Researcher: This site on a DivIVA domain-containing protein from Bifidobacterium bifidum mixes charged side chains with leucines and a phenylalanine. A binder must cover the greasy parts without leaving buried charges unpaired.

The target sequence is: MMTDMITSIQLDETPLRQSPQTKPGDRYRQQDVDTLLRLASFSLDHPNEKLALTAREIRTWGIPTTIYGYDKDEIDDLLDRIATTLEQLQSNGEETEAGR

The starting nanobody, numbered sequentially along its chain, is: QVQLQESGGGLVQAGDSLRLSCAASGRRIWNKDMGWFRQAPGKEREFVAASSLIDTYGDSVKGRFTISRNNAKNTVYLQMNSLKPEDTAVYYCVAARFDPRIIRIEAEQYDYWGQGTQVTVSS

Co-folded model of the target and the binder:
């Protein structure tokens, strides 16, 4: 059965395409998304490392918008799935703060 | 497996600029630490630049060379300005899995290497 969790491999293989905006603010800048996803991919592999992102950090990560970029709804859905996965992986330790 | 293919090398005069390209295939580079090394005849491989969380440069090229990438095109670039004869070398594109805990300035830290492209700078 397909799980709600996402692995770093599944993230690495997720196709992401850029396209022109259809309304203001509905596209994210590529370089900012790519940076966040690299850190997220690392965090999925190493959820208890000090440098790992938390779900809160992902959900509050400000991503600049642009006229040609990644679809905002697609990225928001992906980031929410990553954040939910990190909550699961990090809650096993019952921690309230990022690593050491 | 990722395969790396450099291009853009050649013969130029001191003071010229040159842009190297590295086309990657087999795997996407967005989650990779990418970089450049160079090797002059009779010398050890020398770290040139890395594109990771931040860009890092070897001391001999800081301020003159700029690494960049286009993940959508799966391509890494090295812009080389103010070239000197001592920049003459074979330039290698390199890759490893992204790891923000590591600053990768040693050749042994990269798993994938291109075949290299020759840059020759005459005086």
């Amino acid at each position: 059965m397909m799980t709600d969790m996402i692995t770093s491999i599944q993230l690495d293989e997720t196709p992401l395409r850029q396209s022109p905006q259809t309304k203001p603010g509905d596209r994210y800048r590529q370089q900012d998304v790519d940076t966040l996803l690299r850190l997220a991919s690392f965090s999925l592999d190493h959820p208890n490392e000090k440098l790992a992102l938390t779900a809160r950090e992902i959900r509050t990560w400000g991503i600049p918008t642009t006229i040609y970029g990644y679809d905002k709804d697609e990225i928001d859905d992906l980031l929410d799935r990553i954040a939910t996965t990190l909550e699961q992986l990090q809650s096993n330790g019952e921690e309230t703060e990022a690593g050491r | 497996q990722v395969q790396l293919q450099e291009s853009g090398g050649g013969l130029v005069q001191a003071g010229d600029s040159l842009r190297l390209s590295c086309a990657a295939s087999g795997r996407r580079i967005w989650n990779k630490d990418m970089g450049w090394f160079r090797q002059a005849p009779g010398k050890e491989r020398e770290f040139v630049a890395a594109s990771s969380l931040i860009d890092t440069y070897g001391d001999s090229v800081k301020g003159r060379f700029t690494i960049s990438r286009n993940n959508a095109k799966n391509t890494v670039y090295l812009q080389m300005n103010s070239l000197k004869p001592e920049d003459t070398a074979v330039y290698y594109c390199v890759a490893a899995r992204f790891d923000p805990r590591i600053i990768r300035i040693e050749a042994e830290q990269y798993d994938y290497w291109g075949q290299g492209t020759q840059v020759t700078v005459s005086s």

Modeller: All structures and binding effects here are predicted, not measured. In CDR1, binder R28 hydrogen-bonds to the backbone of target D12 and T14, N31 bonds to D12, and W30 rests against L11, D12, L37 and R38. In CDR3, R97 forms salt bridges with target D12 and D45 and a hydrogen bond with S41, while R101 pairs with E49. Binder F98, P100 and R101 surround target F42.

Researcher: What does F98W+E106S do?

Modeller: Predicted binding is greatly reduced, and no reliable pose emerges. Binder F98 covers target R38, L39 and F42 in the starting design, whereas E106 has no lasting contact. The pair does not reveal which replacement matters.

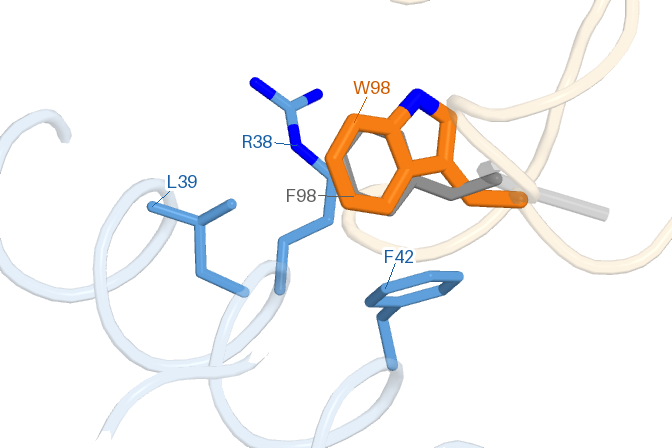
F98W beside target R38, L39 and F42, with the old side chain gray, the new orange and target residues blue. Only one of the repeated predictions is pictured each time, with dashes for its possible hydrogen bonds; the text follows the consensus of the predictions, so the two can differ.

Researcher: How does S52D+R97Y+P100Y+D111K fare?

Modeller: It has much reduced predicted binding and an uncertain placement. Tyrosine lacks R97's charge for target D12 and D45, and may be too bulky where P100 meets target L39, F42 and L51.

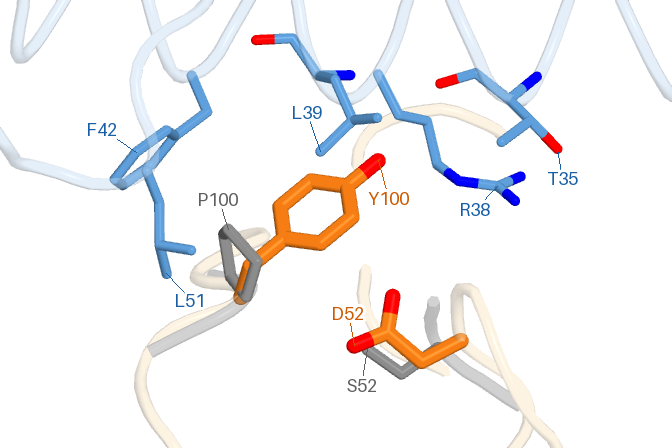
P100Y and S52D laid onto the starting pose, near target R38, L39, F42 and L51.

Researcher: And R28K+R101F?

Modeller: Predicted binding is sharply reduced, leaving no dependable pose. Lysine keeps the charge at binder position 28, but phenylalanine cannot form R101's salt bridge with target E49, a plausible cost.

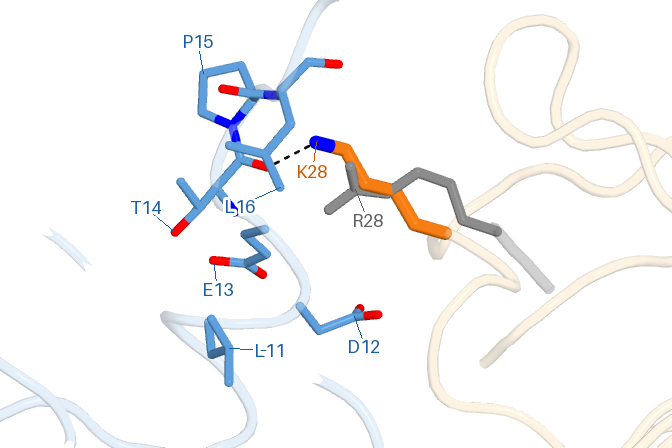
R28K near target D12, E13 and T14.

Researcher: What about R28P+K32Y+D55N+A96G?

Modeller: Predicted binding is improved, and this variant becomes the parent sequence. Binder P28 leans on target E13, giving up arginine's backbone hydrogen bonds. The other replacements make no persistent contact. Binder R27 gains a salt bridge with E13, and N31 gains contact with target R38 and a hydrogen bond to S41. CDR1 may settle differently, though no single replacement can take credit.

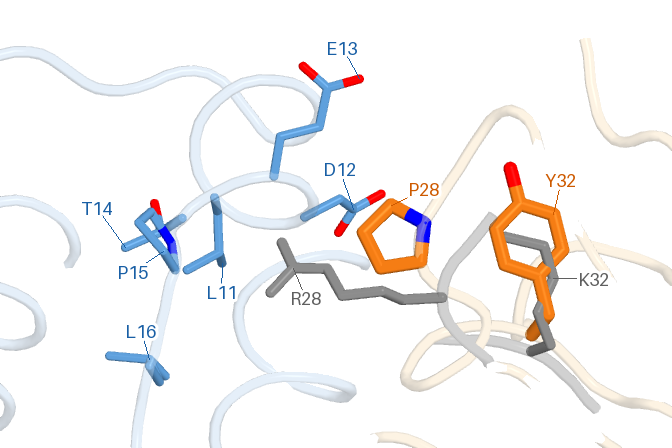
R28P and K32Y, with target D12, E13 and T14.

Researcher: On that parent, what does P28E+R97E+P100G+R101Q do?

Modeller: Predicted binding is heavily reduced, with no trustworthy pose. The new glutamates would face target E13, D12 and D45, probably repelling them. The charge pairing with target E49 goes too.

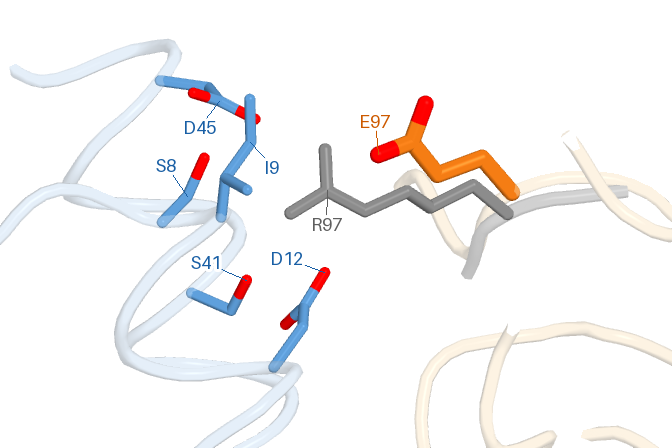
R97E laid onto the parent pose, near target D12, S41 and D45.

Researcher: And I54G+F98W?

Modeller: This pair gives improved predicted binding, and both replacements enter the parent sequence. Binder W98 lies against target R38 and L39, as F98 does in the previous parent, and its broader ring may cover them better. Position 54, in CDR2, stays out of steady contact. Binder L53 now meets target R38 and D99 meets F42, while P100 leaves L39. Given the result with E106S, tryptophan's value seems to depend on the surrounding sequence.

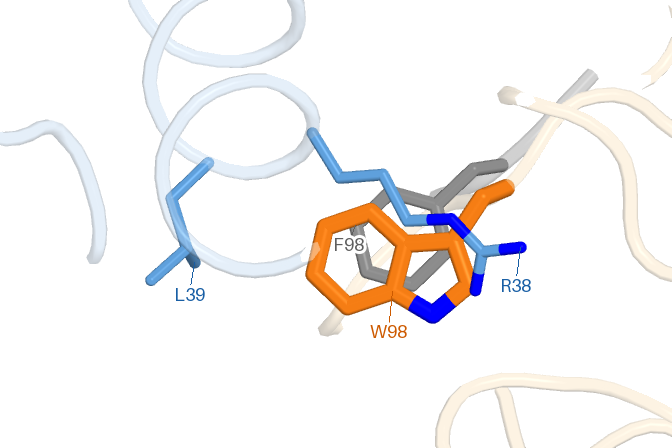
F98W beside target R38 and L39.

Researcher: What happens with W30Q+L53E?

Modeller: Predicted binding is greatly reduced, and the pose becomes uncertain. Glutamine cannot match W30's broad surface against target D12, L37 and R38. Glutamate could in principle pair with R38, but evidently does not rescue the variant.

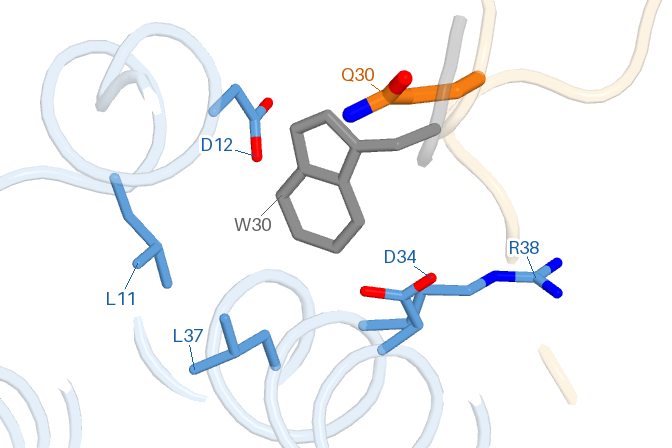
W30Q near target D12, L37 and R38.

Researcher: How about N31Y+Y32R+D99Y+P100R?

Modeller: The outcome is much reduced predicted binding, without a credible pose. Tyrosine may be too large for N31's hydrogen bonds to target D12 and S41. Arginine at 100 would bring charge to the nonpolar target F42 and L51.

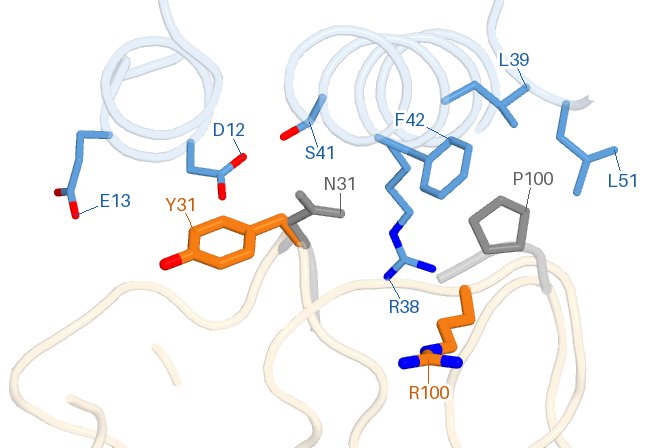
N31Y and P100R laid onto the parent pose, near target D12, S41, F42 and L51.

Researcher: And D33Y+D99S?

Modeller: Predicted binding is steeply reduced, and no pose is convincing. Binder D99 touches target F42, but D33 has no regular partner, so contacts explain little. Either aspartate might support loop shape.

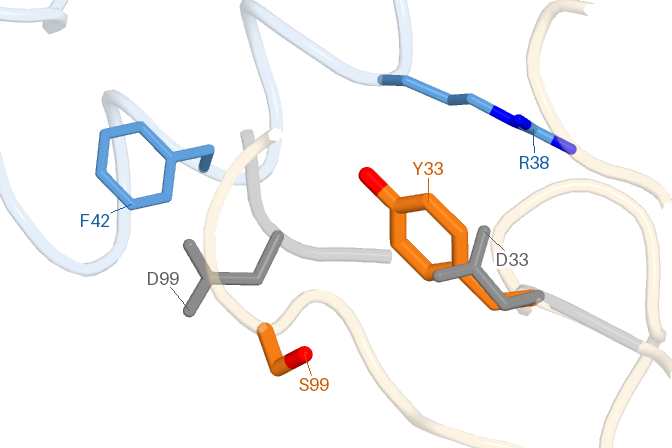
D99S and D33Y laid onto the parent pose, with target R38 and F42.

Researcher: What does R27Y+N31T+L53M+P100I give?

Modeller: Greatly reduced predicted binding, with no settled placement. Threonine may not reach N31's partners, target D12 and S41. Isoleucine stays nonpolar for target F42 and L51 but lacks proline's backbone constraint.

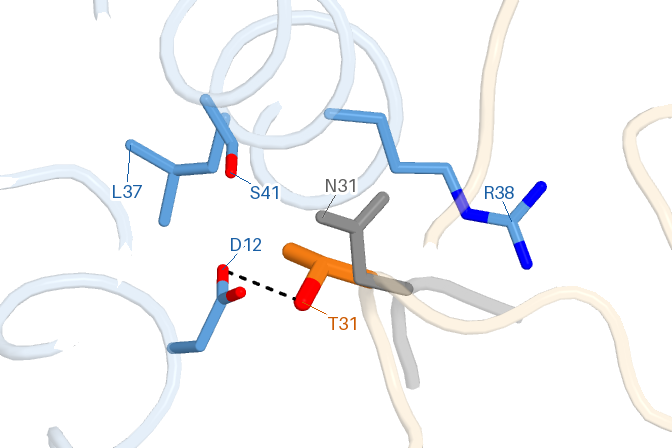
N31T near target D12, R38 and S41.

Researcher: What about R27G+N31Q+R97G+R101L?

Modeller: Predicted binding is severely reduced, and no reliable pose remains. The variant removes the arginines that pair with target D12, D45 and E49, probably masking any effect of lengthening N31.

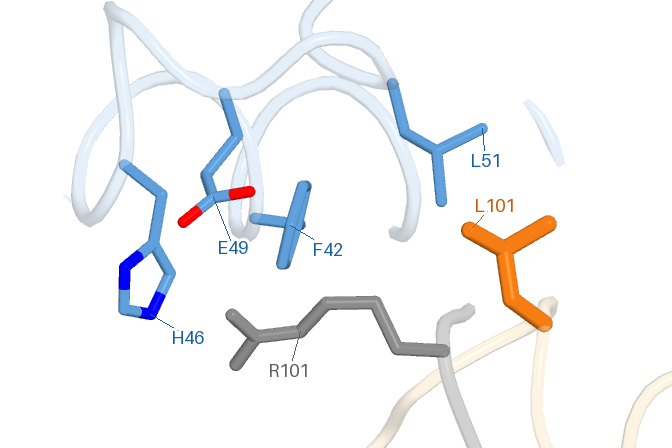
R101L laid onto the parent pose, near target F42 and E49.

Researcher: And R27T+Y32W+D33E+S52T?

Modeller: Predicted binding is greatly reduced, although a pose persists. Binder T27 only grazes the target, as R27 does in the parent, and W32 and E33 find no stable partner. T52 adds a backbone hydrogen bond with target R38 and W30 reaches L11, while D99 leaves F42. These shifts hardly explain so large a drop.

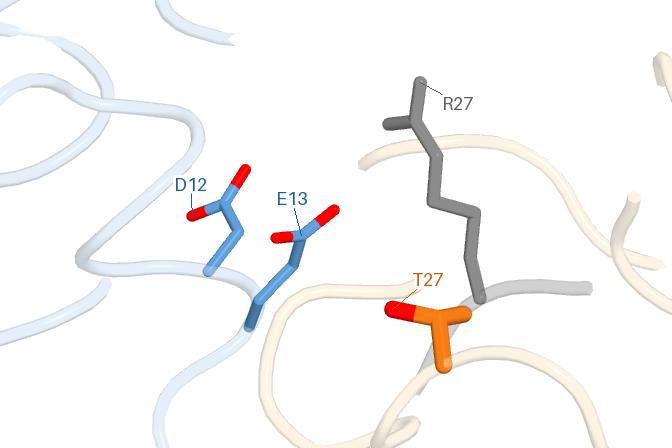
R27T near target D12 and E13.

Researcher: How does R97S+W98F fare?

Modeller: Its predicted binding is much reduced. Binder S97 loses arginine's links to target D12, D45 and S41, while F98 covers R38, L39 and F42. Binder P28 also leaves target E13, and N31 and L53 leave R38, despite new contacts with L39 and D34. The lost salt bridges are the likelier cause, though that is not isolated.

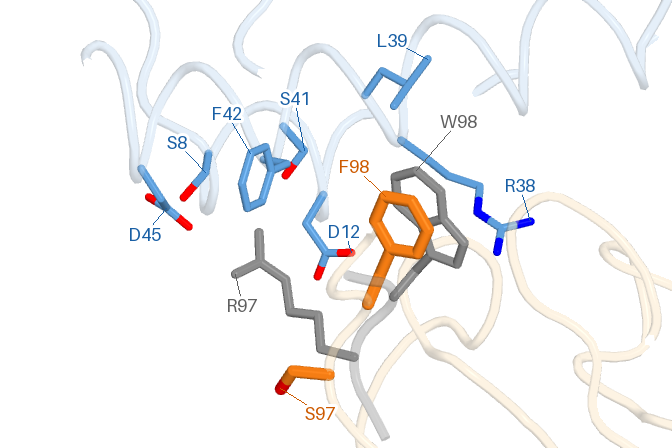
W98F and R97S, with target D12, R38, L39, F42 and D45.

Researcher: What happens with S52R+R101I?

Modeller: Predicted binding is sharply reduced, with the placement in doubt. Isoleucine might still cover target F42 but cannot pair with E49. Arginine at 52 would also put a like charge near target R38.

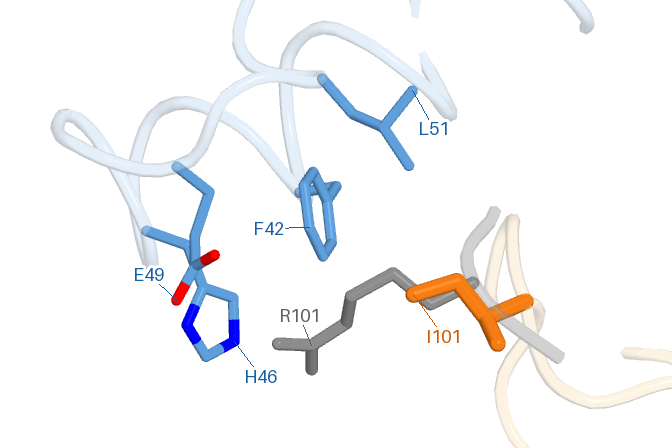
R101I near target F42 and E49.

Researcher: And P28R+R97S+W98F+E106S?

Modeller: Here predicted binding is greatly reduced. Binder R28 regains its hydrogen bonds to the backbone of target D12 and T14, F98 reaches F42, and S106 makes no lasting contact. However, S97 supplies no salt bridges and N31 loses target D12, which probably outweighs the gains.

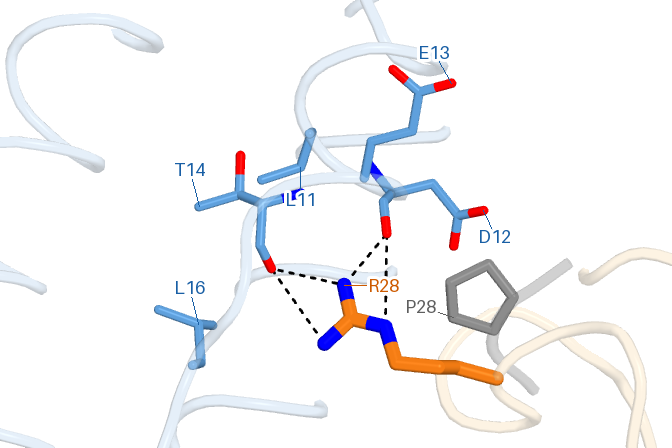
P28R near target D12, E13 and T14.

Researcher: What does P28L+L53F+R97Y+R101K do?

Modeller: Predicted binding is heavily reduced, with no dependable pose. Lysine retains a charge for target E49, but tyrosine offers none to D12 and D45. Larger side chains beside target E13 and R38 may also fit poorly.

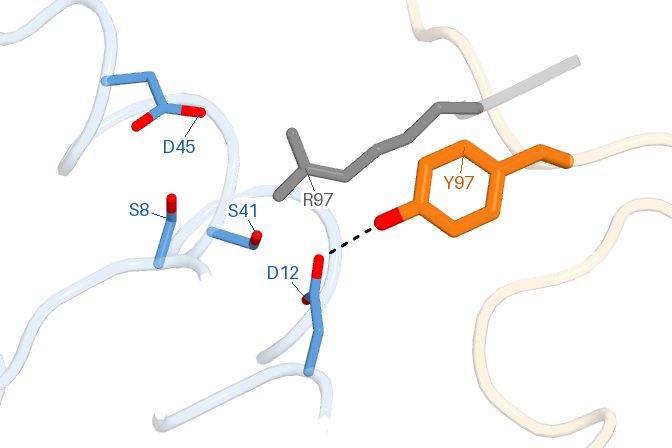
R97Y near target D12, S41 and D45.

Researcher: Which design is best overall?

Modeller: The one carrying R28P+K32Y+I54G+D55N+A96G+F98W. Its predicted binding is greatly improved over the start, with moderate confidence in the interface.

Its sequence is: QVQLQESGGGLVQAGDSLRLSCAASGRPIWNYDMGWFRQAPGKEREFVAASSLGNTYGDSVKGRFTISRNNAKNTVYLQMNSLKPEDTAVYYCVAGRWDPRIIRIEAEQYDYWGQGTQVTVSS

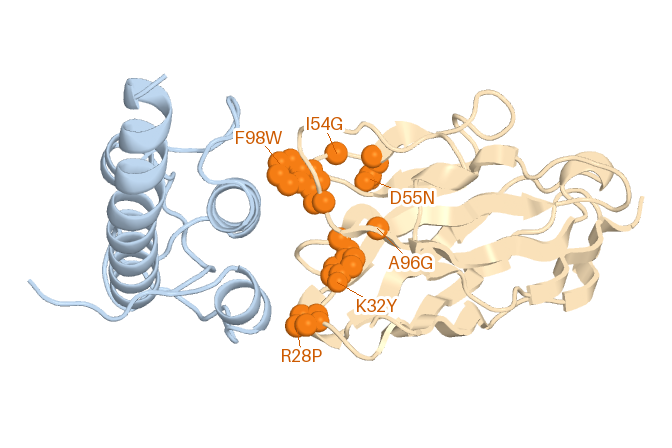
The final complex, target pale blue and binder pale orange, with changed side chains as orange spheres.

Researcher: What does this target want from a binder?

Modeller: The predictions favor arginine at binder 97 for target D12, D45 and S41, and at 101 for E49. They favor a small hydrogen-bonding amide at 31 for target D12 and S41. Broad aromatics at 30 and 98, helped by L53, flank target R38, with the rings also covering L37 and L39. Compact prolines at 28 and 100 rest against target E13 and the F42 and L51 patch, respectively, with binder D99 also touching F42.

They argue against removing or reversing the charges facing the target's acids, crowding positions 31 and 100, or assuming that residues with few contacts are free to change. Since every variant combines replacements, each single-position preference remains an inference.